Biochemist: The target is TsaE, a tRNA threonylcarbamoyladenosine biosynthesis protein from Alphaproteobacteria, and the binder is a 69-residue minibinder.

Target: MFKHIFDINEESKTKYIAEEVSKTCQKGDILALSGRMGSGKTTFIRYFIRNITDIKKVTSPSYNLMLPYTSNKLIIYHMDVWRIKNSEEVLPLGIVEMFESSIFLIEWAEKILDILPSNLLKVSIDIKNDIRVLKLEGNNTWKNKLKKLIDNEKV

Starting binder: SEEEREDAKAAAREAIRFIRRQWERAKRRGMSEQVREYAKNQLYHLLDQYADDPDAVRLIRRLLREIEQ

Backbone model:
């Protein structure tokens, strides 16, 4: 299990991290985003989707639960489960069967962790003492995929 | 590029097929009321994304009509 923390007091840093993460993703990958309202979860996802698909119009799915974006033989689902009580409300959508063929970007993913695979990348955005921080947590596969991003941070 | 546009169109058709499978699964399980609005919202989102692709629009609108029944 790896962890890495970035200071992201500028939106340009969120943009940079989201874009670099998106370059490493492929179908089957799941990003589980957590953090309080206004922390930057949707901003991260917007930059992610814009970079990997070139689609400019990225809207929050908050009223719609999940929205697909397609480009380059890739399907990306942006989910926002803020209004969902628990995983029983999303199981009828069959999303578990879709994980292997899509990329999922899930806001408020802690509400449905019981149906998510363990190989997800956790993206936590928090504000501590007026400092916005972004934490990445994942398995060794994710550590290797994100090595370039992490190594550039040390420079 | 033109190749990237054709790839995007193929991905759109795959997404439509996924939504059709979600809907068919919901019907078989007696869960169509729970899923109808979510399926419709996904299709409207794709419709906005592919408004200039007549084949995609036709497939999306056909599935929307089936869901509305």
């Amino acid at each position: 299990m790896f962890k890495h923390i970035f200071d992201i007091n500028e939106e340009s840093k969120t943009k940079y991290i989201a874009e670099e993460v998106s370059k490493t993703c492929q179908k089957g990958d799941i990003l589980a985003l957590s953090g309080r309202m206004g922390s930057g979860k949707t901003t991260f996802i917007r930059y992610f989707i814009r970079n990997i698909t070139d689609i400019k119009k990225v809207t929050s799915p908050s009223y719609n639960l999940m929205l697909p974006y397609t480009s380059n033989k890739l399907i990306i689902y942006h989910m926002d489960v803020w209004r969902i009580k628990n995983s029983e409300e999303v199981l009828p959508l069959g999303i578990v069967e879709m994980f292997e063929s899509s990329i999922f970007l899930i806001e408020w993913a802690e509400k449905i962790l019981d149906i998510l695979p363990s190989n997800l990348l956790k993206v936590s955005i928090d504000i501590k003492n007026d400092i916005r921080v972004l934490k990445l947590e994942g398995n060794n596969t994710w550590k290797n995929k994100l090595k370039k991003l992490i190594d550039n941070e040390k420079v | 590029s033109e190749e990237e546009r054709e790839d995007a169109k193929a991905a759109a058709r795959e997404a439509i097929r996924f939504i059709r499978r979600q809907w068919e699964r919901a019907k078989r399980r007696g869960m169509s009321e729970q899923v109808r609005e979510y399926a419709k919202n996904q299709l409207y989102h794709l419709l906005d994304q592919y408004a200039d692709d007549p084949d995609a629009v036709r497939l999306i609108r056909r599935l929307l009509r089936e869901i509305e029944q």

How does the binder sit?

Structural biologist: Its first helix runs past the target's Lys73, Ile75 and Leu93, with a salt bridge to Glu97. Its second follows the target from Asn64 to Thr70 and also meets Pro92 and Leu93. All structures and outcomes here are computed, with no experimental confirmation.

Biochemist: The binder's Tyr38 rests against the target's Asn64, Leu65 and Leu93. Does Y38T gain or lose predicted affinity?

Structural biologist: It gains a great deal and becomes the running best. Thr38 keeps only Leu93, and the binder's Gln49 loses a hydrogen bond. The contacts don't explain the gain, though the bulky ring may have hindered close seating.

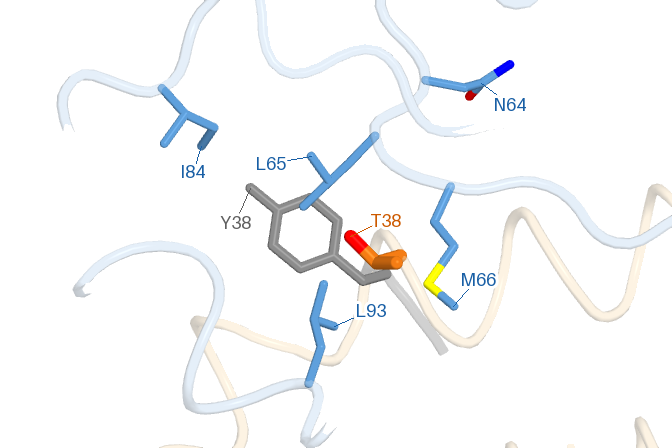
Y38T near the target's Asn64, Leu65 and Leu93, with the old side chain gray, the new one orange and target residues blue. Throughout, dashed lines are the polar contacts of just the one model drawn; the text follows the consensus of the predictions, so the two can differ.

Biochemist: Next come A11I and N41A. Ala11 touches the target's Thr70 and Lys73, and Asn41 hydrogen-bonds to its Asn64. Is predicted binding diminished?

Structural biologist: No, it is enhanced, and both swaps carry forward. Ile11 adds the target's Asn72 and Leu74. Ala41 simply rests on Asn64, whose backbone now hydrogen-bonds to the binder's Thr38. Fuller packing may help, but neither swap can take sole credit.

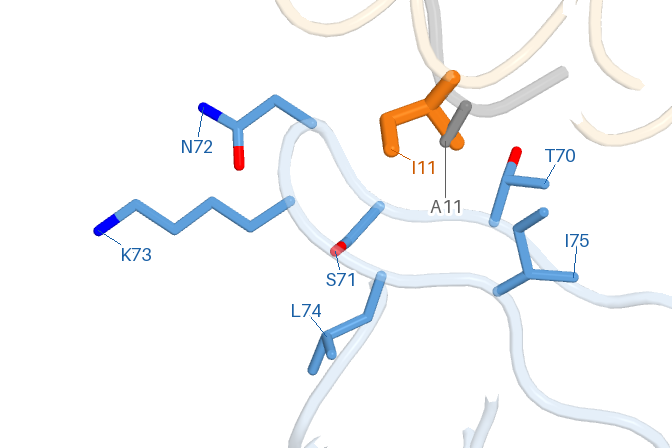
A11I beside the target's Thr70 to Ile75.

Biochemist: The binder's Val35 sits on the target's Pro92 and Leu93. Would V35M make it worse or better?

Structural biologist: Worse than the running best, in the prediction. Met35 keeps Leu93 but loses Pro92. Compact, branched valine probably fits this nonpolar patch more snugly.

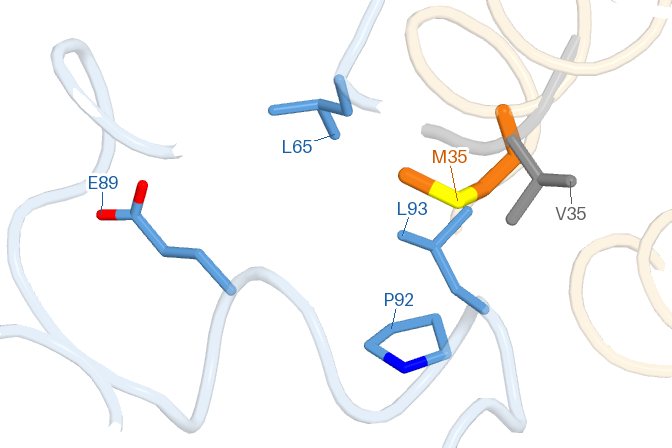
V35M near the target's Pro92 and Leu93.

Biochemist: Do A8R, E37G and D48E together leave affinity intact? Ala8 touches the target's Asn72, Glu37 grazes its Asn64, and Asp48 has no steady partner.

Structural biologist: Predicted affinity actually increases, so all three join the running best. Arg8 and Gly37 only brush those same target residues, and Glu48 stays unengaged. The contacts offer no explanation.

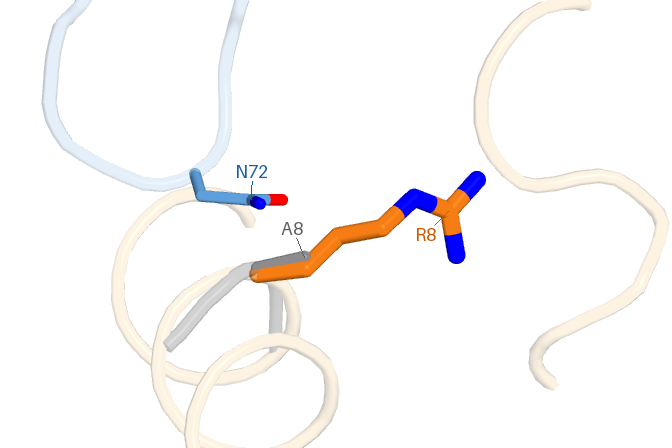
A8R beside the target's Asn72.

Biochemist: The binder's Arg29 has no lasting target contact. Does R29N gain or lose affinity?

Structural biologist: Neither; predicted affinity is conserved, and the running best stands. Asn29 also stays clear of the target, which probably explains the tolerance.

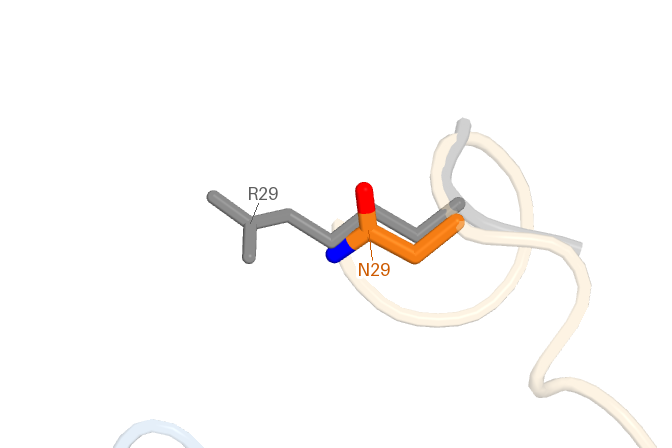
R29N, with no target residue close enough to draw.

Biochemist: Is binding diminished with R21I and Q42E? Arg21 has no steady partner, while Gln42 lies on the target's Met66 and Pro68.

Structural biologist: Yes, it is predicted to weaken. Ile21 is unengaged and Glu42 keeps the same neighbours, but the binder's Phe18 loses the target's Met98. A charge against nonpolar residues may be costly, though R21I could contribute.

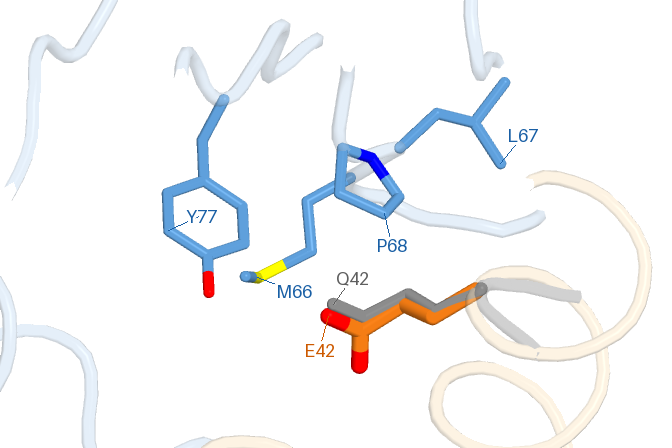
Q42E near the target's Met66, Pro68 and Tyr77.

Biochemist: Glu14 and Ala15 touch the target's Ile75, and Phe18 covers its Ile75, Met98 and Ser101. Would E14A, A15S and F18H make things worse or better?

Structural biologist: Neither, by prediction, so they aren't kept. Ala14 only grazes Ile75, Ser15 retains it, and His18 touches Met98 while hydrogen-bonding to the target's Tyr77 and Ser101. Polar bonds may offset lost nonpolar packing.

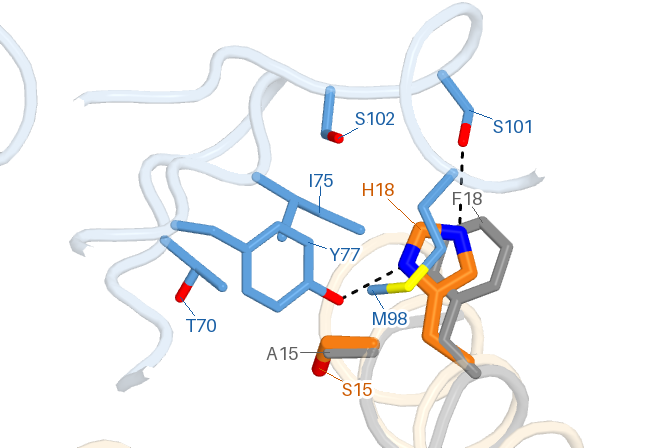
F18H and A15S near the target's Ile75, Tyr77, Met98 and Ser101.

Biochemist: Now D7P, I11L and Q22F. On the target, Asp7 touches Asn72, and Ile11 meets Thr70, Lys73 and Leu74. Gln22 lies against Leu93 and Met98, hydrogen-bonding to the Leu93 backbone. Is affinity intact?

Structural biologist: No, predicted affinity drops sharply. Pro7 hardly reaches Asn72, Leu11 trades Thr70 for Asn72 and Ile75, and Phe22 meets Met66 and Leu93 without the hydrogen bond. The binder's Met31 and Val35 both lose the target's Pro92. Proline may strain the helix, or the ring may crowd the interface.

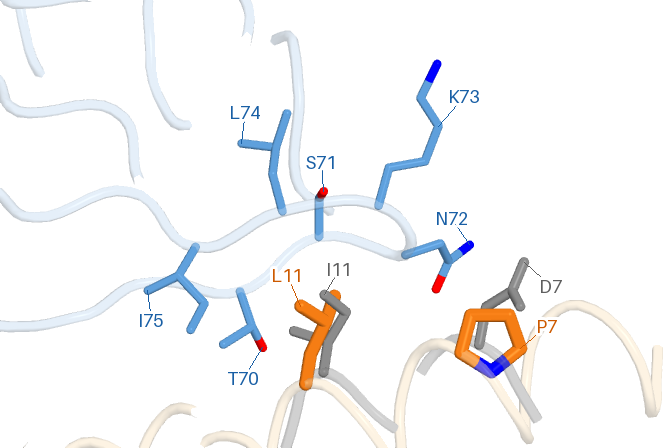
I11L and D7P beside the target's Thr70 to Ile75.

Biochemist: Does a variant with I11V, R25H and H45K gain or lose? Ile11 sits as before, and Arg25 touches the target's Gly94 and forms the Glu97 salt bridge. His45 lines the target's Leu67 to Tyr69, bonding to the Pro68 backbone.

Structural biologist: Neither; predicted affinity holds, and the running best stays. Val11 loses Leu74, and His25 trades its partners for the target's Pro92. Lys45 keeps Pro68 and Tyr69 and bonds to the target's Lys57 backbone instead. The salt bridge seems dispensable in this combination.

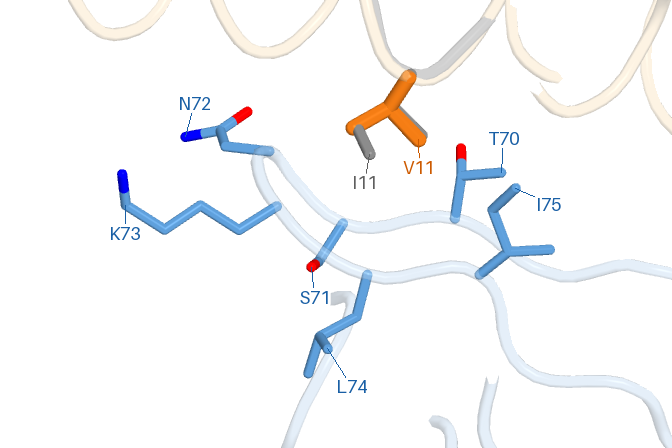
I11V beside the target's Thr70 to Ile75.

Biochemist: Is binding diminished by R8S, F18K and Q49R? On the target, Arg8 brushes Asn72, Phe18 covers Ile75, Met98 and Ser101, and Gln49 touches Ile55 and hydrogen-bonds to Pro68 and Thr70.

Structural biologist: No, it is predicted to be about the same. Ser8 remains marginal, and Arg49 keeps Ile55 and Thr70. Lys18 lies along Ile75, Tyr77 and Met98 and bonds to Ser101, so its long carbon chain may stand in for the ring.

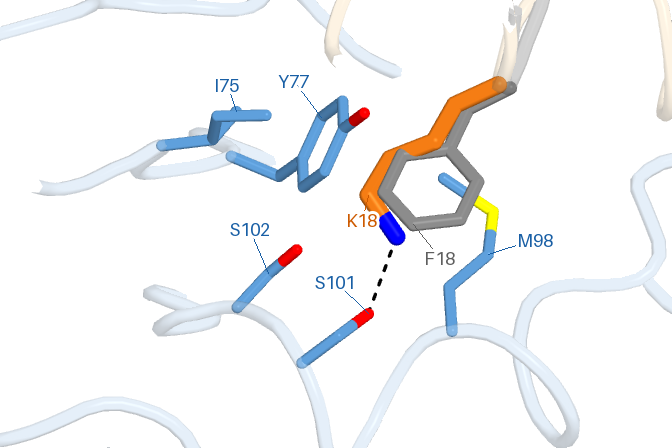
F18K near the target's Ile75, Tyr77, Met98 and Ser101.

Biochemist: Would I16T, Q22M and Q42M be worse or better? Ile16 has no steady partner, Gln22 holds the target's Leu93 and Met98, and Gln42 its Met66 and Pro68.

Structural biologist: Neither, in the model. Thr16 stays unengaged, Met22 keeps only Leu93, and Met42 adds the target's Tyr77. Methionine is neutral and flexible like glutamine, which may make it a workable substitute.

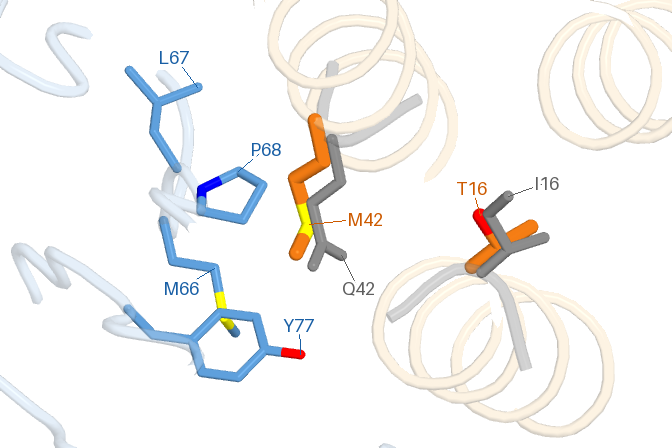
Q42M and I16T, with the target's Met66, Pro68 and Tyr77.

Biochemist: Do E14A, R25W and Q42L leave affinity intact? On the target, Glu14 touches Ile75, Arg25 meets Gly94 and Glu97, and Gln42 rests on Met66 and Pro68.

Structural biologist: No, predicted affinity falls steeply, and the binder shifts position. Trp25 reaches the target's Leu65, Leu93 and Glu89 backbone, Leu42 trades Met66 for Leu67, and Ala14 makes only glancing contact. E14A was tolerated in another combination, so I suspect the bulky tryptophan or branched leucine.

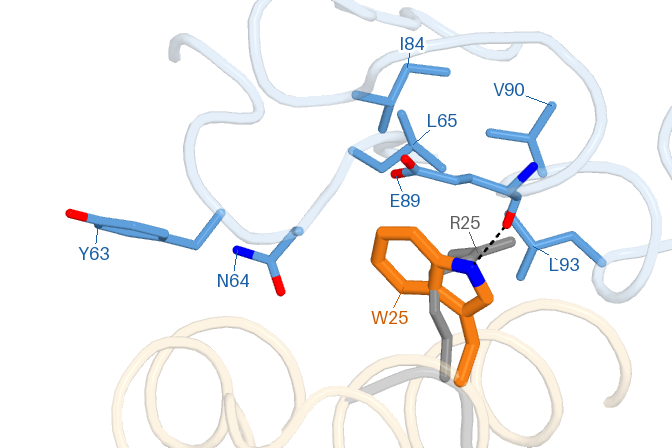
R25W near the target's Leu65, Glu89 and Leu93, with the old binder laid onto the new pose.

Biochemist: With R8E and F18Q, is affinity gained or lost? Arg8 skims the target's Asn72, and Phe18 covers its Ile75, Met98 and Ser101.

Structural biologist: Neither; the prediction matches the running best. Glu8 settles against Asn72, and Gln18 gives up the packing but hydrogen-bonds to the target's Tyr77 and Ser101. Those hydroxyl groups seem to offer an equivalent, polar way to engage this patch.

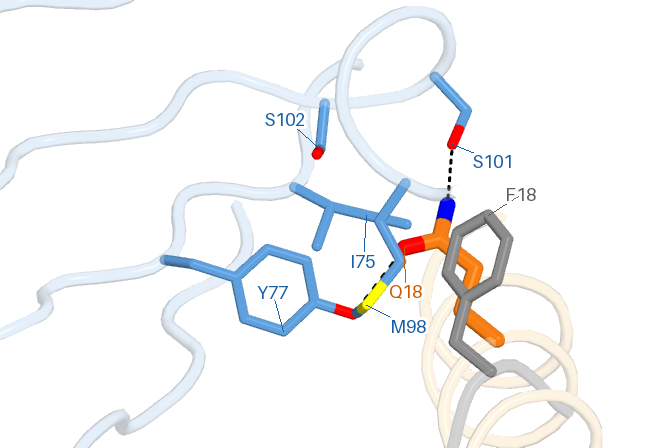
F18Q near the target's Tyr77, Met98 and Ser101.

Biochemist: Is binding diminished by Q22M alone? Gln22 touches the target's Met98 and Leu93 and bonds to the latter's backbone.

Structural biologist: No, predicted binding is undiminished, though no better. Met22 retains only the packing against Leu93, suggesting that the hydrogen bond is not essential.

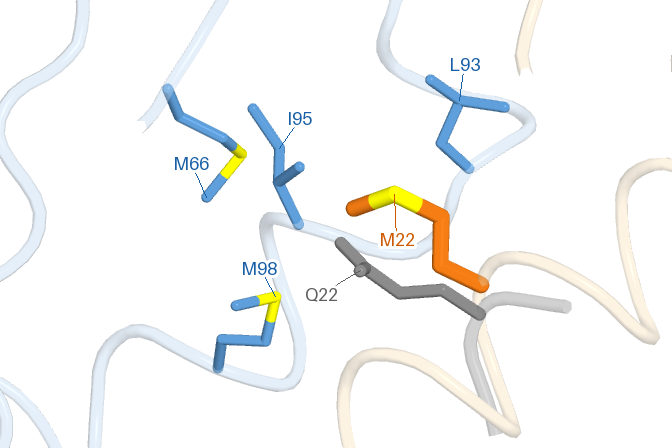
Q22M near the target's Met66, Leu93 and Met98.

Biochemist: Arg8 lightly touches the target's Asn72, and Leu46 rests on its Pro68. Would R8Q with L46M be worse or better?

Structural biologist: Worse, as modelled. Gln8 gains hydrogen bonds to the target's Thr70 and Asn72, and Met46 keeps Pro68, but the binder's Tyr50 no longer packs against Thr70. That loss also occurs in tolerated variants, so it is a weak explanation. Given the latitude at position 8, L46M is the likelier cause.

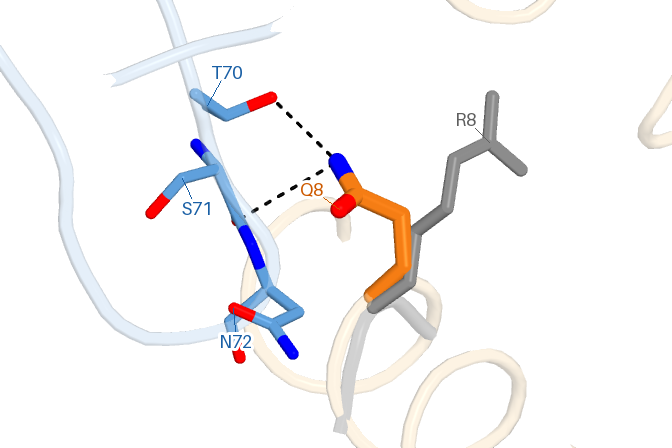
R8Q near the target's Thr70, Ser71 and Asn72.

Biochemist: Do E14F and M31F leave affinity intact? Glu14 touches the target's Ile75, and Met31 its Pro92.

Structural biologist: No, predicted affinity drops. Phe31 keeps Pro92, while Phe14 takes Ile75 and the target's Ser101, both of which the binder's Phe18 loses. The rings may compete for one surface, although M31F could share the blame.

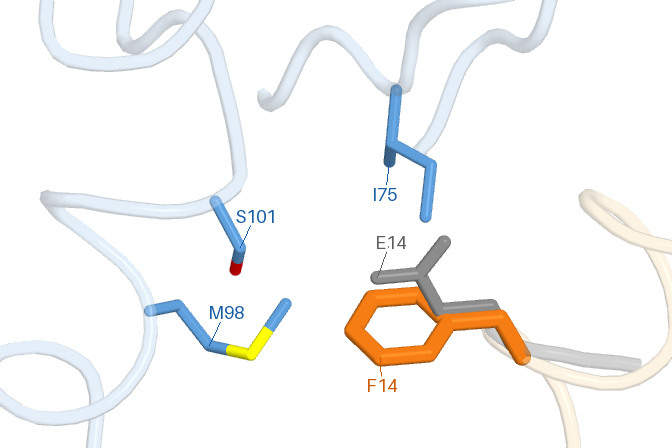
E14F near the target's Ile75, Met98 and Ser101.

Biochemist: Gln42 lies on the target's Met66 and Pro68. Does Q42R gain or lose affinity?

Structural biologist: It loses heavily in the prediction. Arg42 keeps both neighbours, but the binder's Val35 loses the target's Pro92, and Thr38 loses Met66 and its bond to Asn64. A large charged group probably fits poorly here and disturbs the helix's seating.

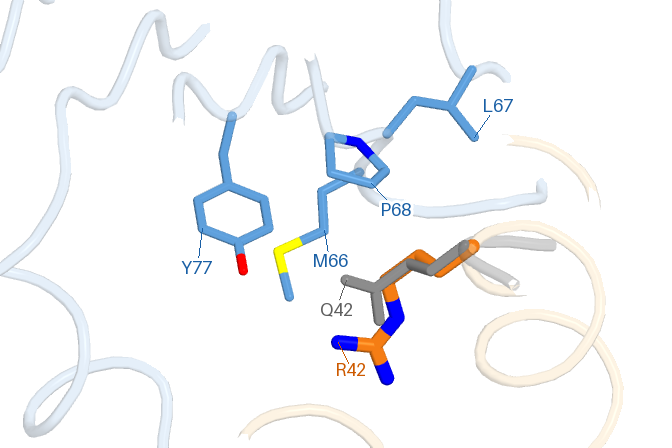
Q42R near the target's Met66, Pro68 and Tyr77.

Biochemist: Which design is best overall?

Structural biologist: The one carrying A8R, A11I, E37G, Y38T, N41A and D48E. It is predicted to bind far better than the start, with a confidently modelled interface.

Final binder: SEEEREDRKAIAREAIRFIRRQWERAKRRGMSEQVRGTAKAQLYHLLEQYADDPDAVRLIRRLLREIEQ

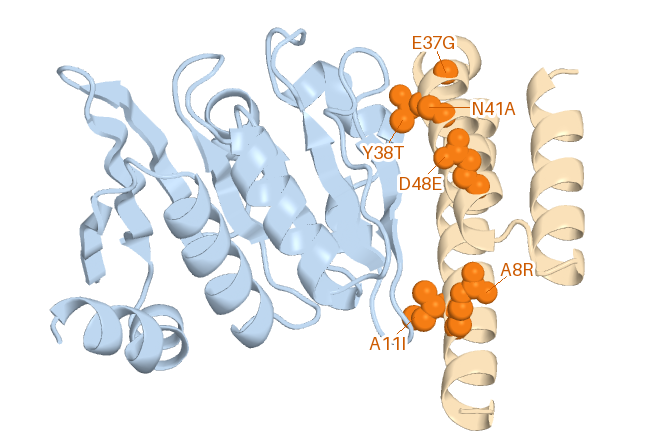
The final complex, with the target pale blue, the binder pale orange and the changed side chains as orange spheres.

Biochemist: What does this target want from a binder?

Structural biologist: Along the binder's second helix, the predictions favor compact side chains: threonine over tyrosine at 38, by the target's Asn64 and Leu93, and valine at 35, on its Pro92. Position 42 suits neutral, flexible glutamine or methionine against the target's Met66 and Pro68. The binder's His45, Leu46, Gln49 and Tyr50 hold the target's stretch around Pro68 and Thr70, with some freedom at 45 and 49.

On the first helix, they favor isoleucine at 11 against the target's Lys73 loop, a gain seen together with alanine at 41. Position 18 accepts either nonpolar packing or hydrogen bonding near the target's Ser101, and 22 takes glutamine or methionine on its Leu93.

The clearest things to avoid are arginine at 42, tyrosine at 38 and methionine at 35. Glutamate or leucine at 42, methionine at 46, proline at 7 and large rings at 14, 22, 25 or 31 are also suspect, though each appears only alongside other swaps.